The target was human coiled-coil-helix-coiled-coil-helix domain-containing protein 7 (CHCHD7).

Target sequence: MPSVTQRLRDPDINPCLSESDASTRCLDENNYDRERCSTYFLRYKNCRRFWNSIVMQRRKNGVKPFMPTAAERDEILRAVGNMPY

Starting nanobody, numbered sequentially rather than by an antibody scheme: EVQLVESGGGLVQPGRSLTLSCAASGFTFSSYAMGWYRQAPGKQRELVAAIYSGSTLYADSVKGRFTISRDNAKNSIYLQMNSLRPEDTALYYCAKPEYSWATYLEEGGMDYWGQGTQVTVSS

Predicted structure:
């Protein structure tokens, strides 16, 4: 079985990896001043909210995996047109 | 309503042990990552240990001394703290993310917090 760290970094499992990395990077670059990084935290939260809506839709429709893979997420974002987060 | 209630804190001498408990309610407990976080006076709240899908993650400063565990039948997580040091003095919180699939376990990825339980390690 892959390690916890490998699973947490797997793009097929984690839809908001780049958003969480950006949040961490902002904190590192700004001496952990959370106010300077609020836009990144908001983007991460919006990312989670968006993909949760897709997960709920897929659960309702019986489409597996409930969290779309990275390739499937790319297709969904292209179909939406504008970045939803 | 999500509730997280920590207990087990106290004043202990260096080198001693404590076990913290976090009782959870209001959500499907077994589906979520959960973790322990601590905030010393004047410092940012930091990850201590987290548990996700039976796997565990520890801050470097506590590896080998602290153990997180989960009991799904009791809707609880625990933190066994051994070999306590004065620098472990902090308010200890348990927390969970909003969504069961969320895997960012640092402080910034958590959405629901308990009230905290104080651990003080001094002579």
């Amino acid at each position: 079985m892959p390690s916890v760290t490998q699973r947490l970094r797997d793009p097929d499992i984690n839809p908001c990896l780049s958003e969480s990395d950006a949040s961490t990077r902002c904190l590192d670059e700004n001496n952990y001043d959370r106010e300077r990084c609020s836009t990144y935290f908001l983007r991460y939260k919006n990312c989670r909210r968006f993909w949760n809506s897709i997960v709920m839709q897929r659960r309702k429709n019986g489409v597996k995996p409930f969290m779309p893979t990275a390739a499937e997420r790319d297709e969904i974002l292209r179909a939406v047109g504008n970045m939803p987060y | 309503e999500v509730q997280l209630v920590e207990s087990g804190g106290g004043l202990v001498q260096p080198g001693r042990s404590l076990t913290l408990s976090c009782a959870a309610s209001g959500f499907t407990f077994s589906s979520y990552a959960m973790g322990w976080y601590r905030q010393a006076p004047g410092k940012q709240r930091e990850l201590v240990a987290a548990i996700y899908s039976g796997s565990t993650l520890y801050a470097d400063s506590v590896k080998g001394r602290f153990t997180i565990s989960r009991d799904n039948a009791k809707n609880s997580i625990y933190l066994q703290m051994n070999s306590l040091r004065p620098e472990d003095t902090a308010l200890y919180y348990c927390a969970k993310p909003e969504y069961s699939w969320a895997t960012y376990l640092e402080e910034g990825g958590m959405d629901y917090w308990g009230q905290g339980t104080q651990v003080t390690v001094s002579s």

All structures and changes in binding described here were predicted by computation, and none was confirmed by measurement.

The first mutant combined S100A and Y104H in CDR3 and was predicted to be neutral. Neither serine nor alanine at position 100 held a lasting contact. Tyr104 had rested against the target's Ser20 and Tyr44 and hydrogen-bonded to its Thr24, whereas histidine made only a hydrogen bond to Ser20. Contacts with the target's Arg7, Tyr32 and Trp51 also lapsed, and the model did not show why these losses cost so little. The starting design remained the incumbent.

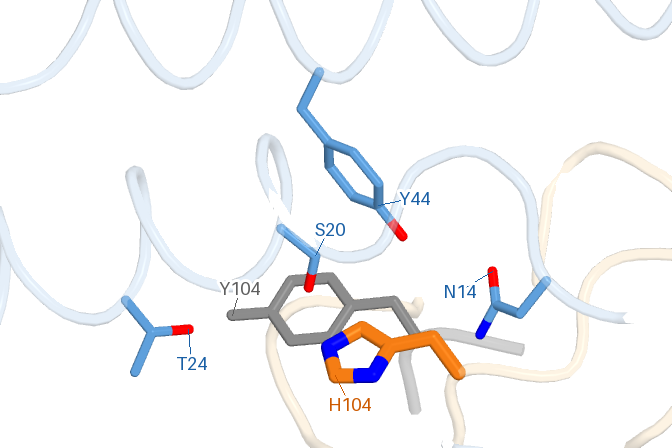
Y104H, with the old side chain in gray, the new one in orange, and target residues Asn14, Ser20, Thr24 and Tyr44 in blue. Here and below, any dashes link polar atoms that lie close in one sampled model; the text goes by what most predictions agree on, which may be fewer bonds.

Pairing T56I in CDR2 with W101Q in CDR3 ranked far worse. Thr56 had only grazed the target's Val4, but Trp101 had nestled among its Pro15, Arg48, Trp51, Asn52 and Met67, with a hydrogen bond to Asn52. The mutant could not be placed reliably on the target. Loss of the broad indole ring was the likelier cause, although this pair did not separate the substitutions.

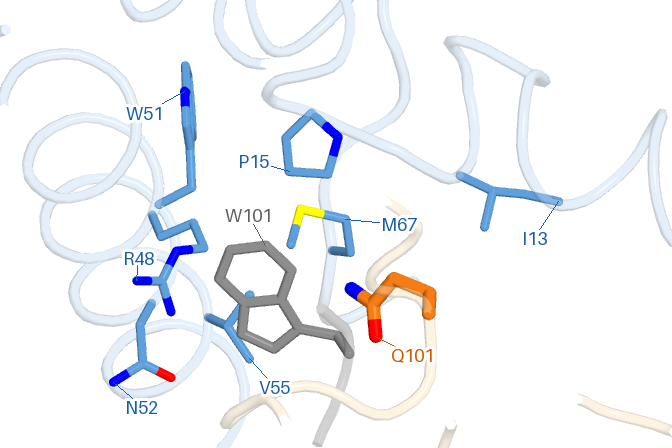
W101Q among target residues including Pro15, Arg48, Trp51, Asn52 and Met67.

Y52E, in CDR2, was predicted to diminish binding sharply. Tyr52 had lain against Leu8 in a loop of the target, and with glutamate there was no trustworthy binding mode. A carboxylate was presumably a poor replacement for an aromatic ring beside a nonpolar side chain.

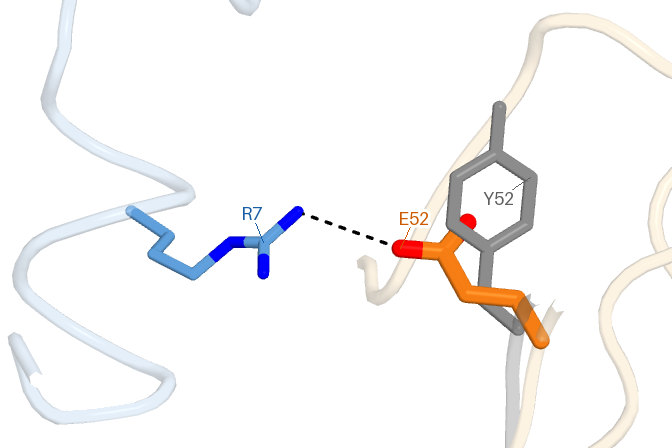
Y52E and target Arg7, with the previous binder superimposed on the new pose.

With G109L in CDR3, the prediction came out level with the incumbent. The glycine backbone had hydrogen-bonded to the target's Arg48, while leucine leaned against that arginine and the nearby Lys45, with the nanobody docked differently. Packing along these long side chains may have offset the lost bond, but the altered pose made that uncertain. Glycine was retained.

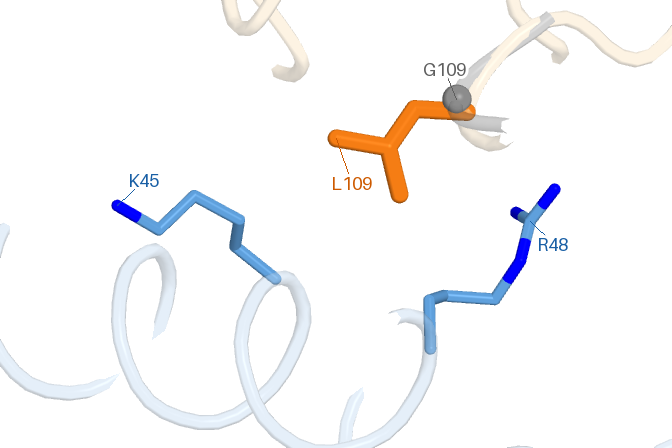
G109L beside target Lys45 and Arg48, with the previous binder overlaid on the new pose.

Together, S100D and L105F in CDR3 were predicted to boost binding. Where Ser100 had lacked a steady partner, aspartate formed a salt bridge with Arg59 on a target helix. Leu105 had merely brushed the target's Leu8, and the larger phenylalanine settled against it. Either the charge pairing or the fuller nonpolar contact could have accounted for the gain, and both substitutions were carried forward in the new incumbent.

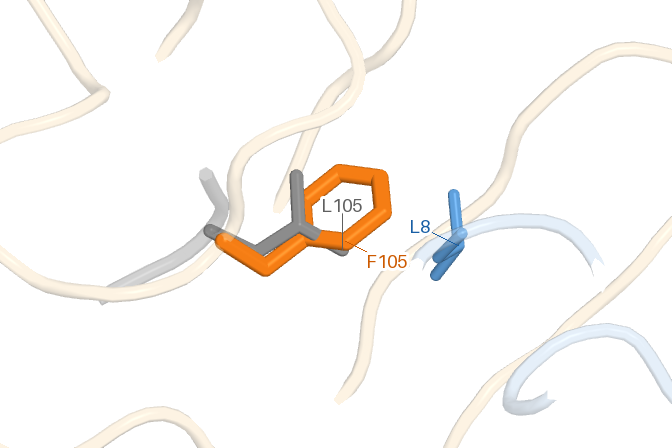
L105F next to target Leu8.

On that background, D111A in CDR3 produced a large predicted loss. Asp111 had formed a salt bridge with the target's Arg48, and the alanine mutant had no dependable placement. Because the binder's Tyr99 and Trp101 also lay against this arginine, the aspartate may have both balanced its charge and held it in position for the rings.

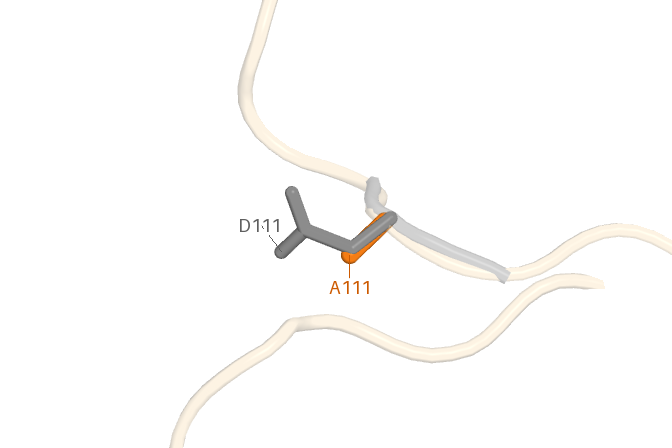
D111A, with the previous binder superimposed on the new pose.

W101A came out far behind in the prediction. In the incumbent, Trp101 touched the target's Pro15, Arg48, Trp51, Asn52, Val55 and Met67 and still hydrogen-bonded to Asn52. A methyl group could neither fill that space nor supply the bond, and no convincing complex emerged. This single substitution supported the idea that losing the tryptophan had also undone the earlier double mutant.

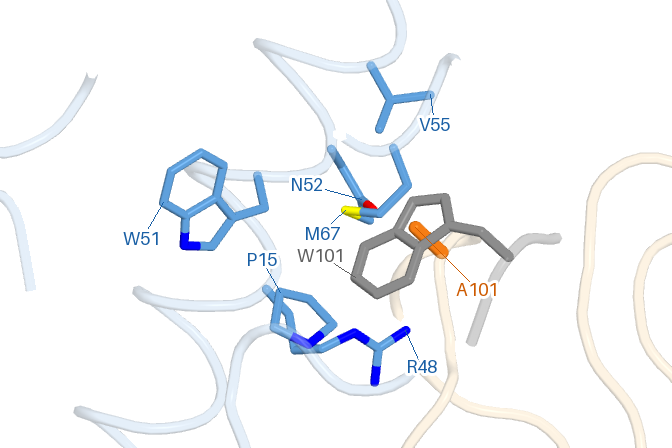
W101A surrounded by target Pro15, Arg48, Trp51, Asn52, Val55 and Met67.

The CDR3 substitution G108Q was predicted to be beneficial. In the incumbent, Gly108 offered only a backbone hydrogen bond to the target's Arg48. Glutamine preserved it, fitted against the target's Ser23, Phe41 and Tyr44, and hydrogen-bonded to its Ser23 and Thr24. A long side chain with a polar tip apparently suited this mixture of aromatic rings and hydroxyls. This mutant became the incumbent.

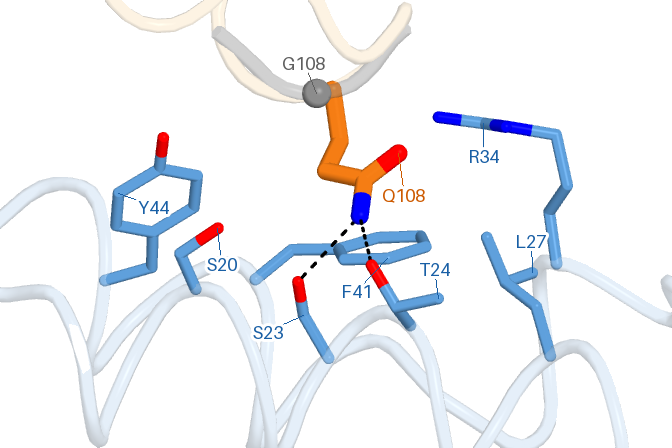
G108Q with target residues including Ser23, Thr24, Phe41 and Tyr44.

Y99E, also in CDR3, ranked about the same and was not adopted. Tyr99 had stretched along Arg48, Arg49 and Asn52 on a target helix. Glutamate gave up Arg49 but stayed against the others and formed a salt bridge with Arg48. Elsewhere, polar contacts appeared with the target's Thr5 and Lys45, while the binder's Glu106 let go of target Ser20 and Tyr44. The gains and losses seemed to cancel.

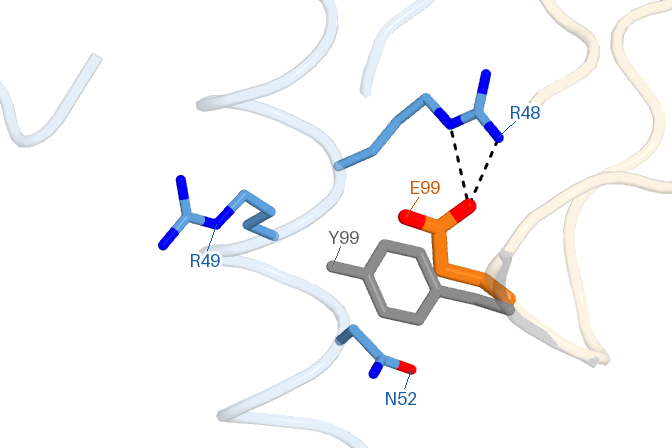
Y99E alongside target Arg48, Arg49 and Asn52.

At the same position, Y99S was predicted to be deleterious. Serine touched and hydrogen-bonded to the target's Asn52 but reached neither arginine. The binder's Glu98 gained a salt bridge with target Arg49, and its Gln108 lost packing against target Ser23. Taken with the glutamate result, this suggested that position 99 needed to engage Arg48, whether through a ring or a charge. Tyrosine stayed.

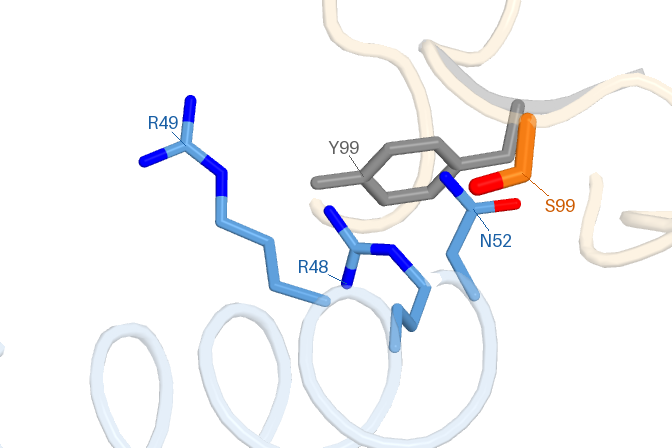
Y99S alongside target Arg48, Arg49 and Asn52.

E106D in CDR3 gave a slight predicted gain. Like glutamate, the shorter aspartate hydrogen-bonded to the target's Ser20 and Tyr44 and sat against the Tyr44 ring. Meanwhile, the binder's Gln108 lost its hold on target Ser23 and Thr24, so the contacts did not explain the improvement. Possibly a less flexible side chain made the same bonds at a smaller entropic cost. The substitution joined the incumbent.

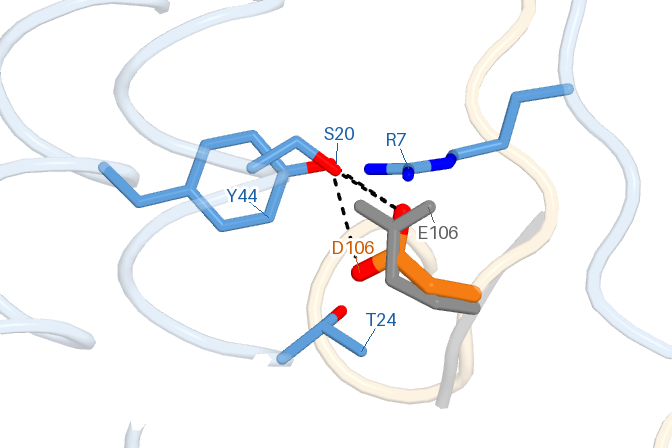
E106D with target Arg7, Ser20, Thr24 and Tyr44.

D100Y was predicted to leave binding essentially unchanged. Tyrosine traded the salt bridge with the target's Arg59 for a hydrogen bond and spread over its Val55, Met56 and Arg59. The binder's Leu47, Tyr58 and Phe105 also picked up contacts with target Gln6. Either packing compensated for the lost charge pairing, or position 100 mattered little, as the earlier alanine would also allow. Asp100 was kept.

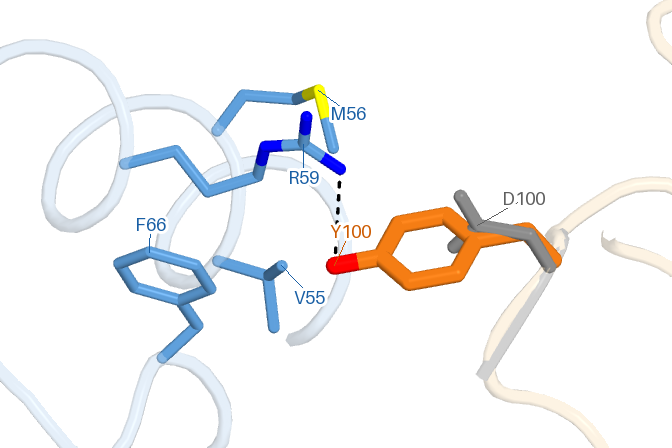
D100Y near target Val55, Met56, Arg59 and Phe66.

The A59W mutant, in CDR2, came out neither ahead nor behind in the prediction. Neither alanine nor tryptophan engaged the target consistently, although the binder's Leu57 gained a contact with target Val4. The added bulk probably lay outside the useful interface, and it was not carried forward.

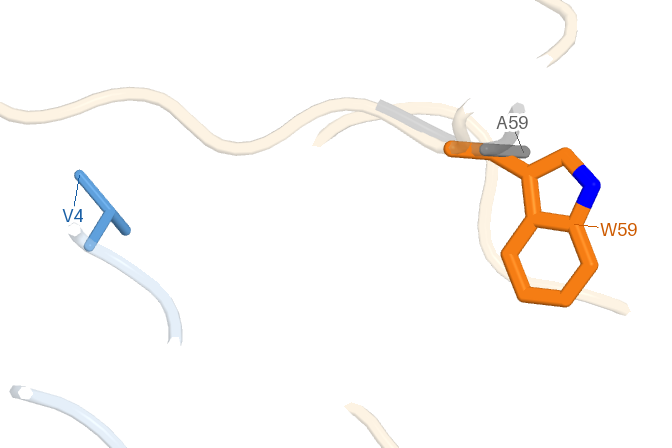
A59W with target Val4.

For T103S in CDR3, the predicted effect was neutral. Thr103 had hydrogen-bonded to Asn14 in a target loop, whereas serine only skimmed that residue and target Leu8. The binder's Tyr52 also slipped away from Leu8. That this cost so little suggested that Y52E had suffered from more than lost packing, perhaps from the introduced charge. Threonine was retained.

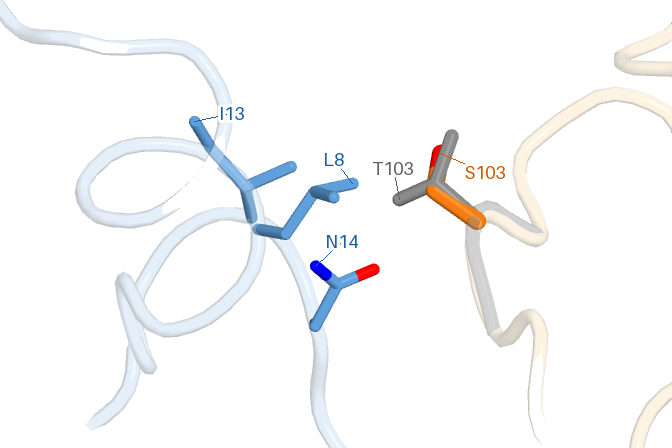
T103S near target Leu8, Ile13 and Asn14.

The best design overall carried S100D, L105F, E106D and G108Q. It ranked far better than the start, and its interface was predicted with confidence.

Final sequence: EVQLVESGGGLVQPGRSLTLSCAASGFTFSSYAMGWYRQAPGKQRELVAAIYSGSTLYADSVKGRFTISRDNAKNSIYLQMNSLRPEDTALYYCAKPEYDWATYFDEQGMDYWGQGTQVTVSS

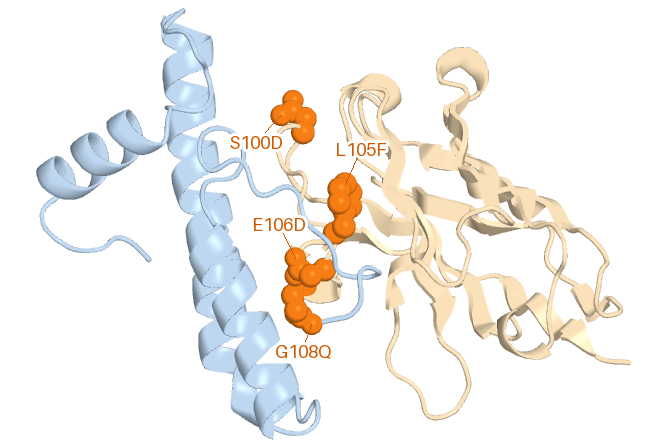
The final complex, with the target in pale blue, the binder in pale orange, and side chains that differ from the start as orange spheres.

Against CHCHD7, the predictions favored an interface carried by CDR3 and centered on the target's Arg48. Around it, the binder was best served by tryptophan at 101, lodged between helix and loop residues, a carboxylate at 111, and a side chain at 99 long enough to reach the arginine, either tyrosine or glutamate. Glutamine at 108 was preferred to glycine, and its packing against the target's Phe41 and Tyr44 persisted in the final model after its side-chain hydrogen bonds had gone. At 106, aspartate had a small edge over glutamate beside target Ser20 and Tyr44.

The binder's Asp100 and Phe105 were favored as a pair, although tyrosine served equally at 100 and Phe105 was not among the steady contacts of the final model. Its Glu107 paired with target Arg34 but was never varied, and the substitutions tried at binder positions 59, 103, 104 and 109 were tolerated without predicted benefit. The changes to avoid in the binder were shrinking Trp101, removing the acid at 111, cutting position 99 back to serine, and replacing Tyr52 with a negative charge.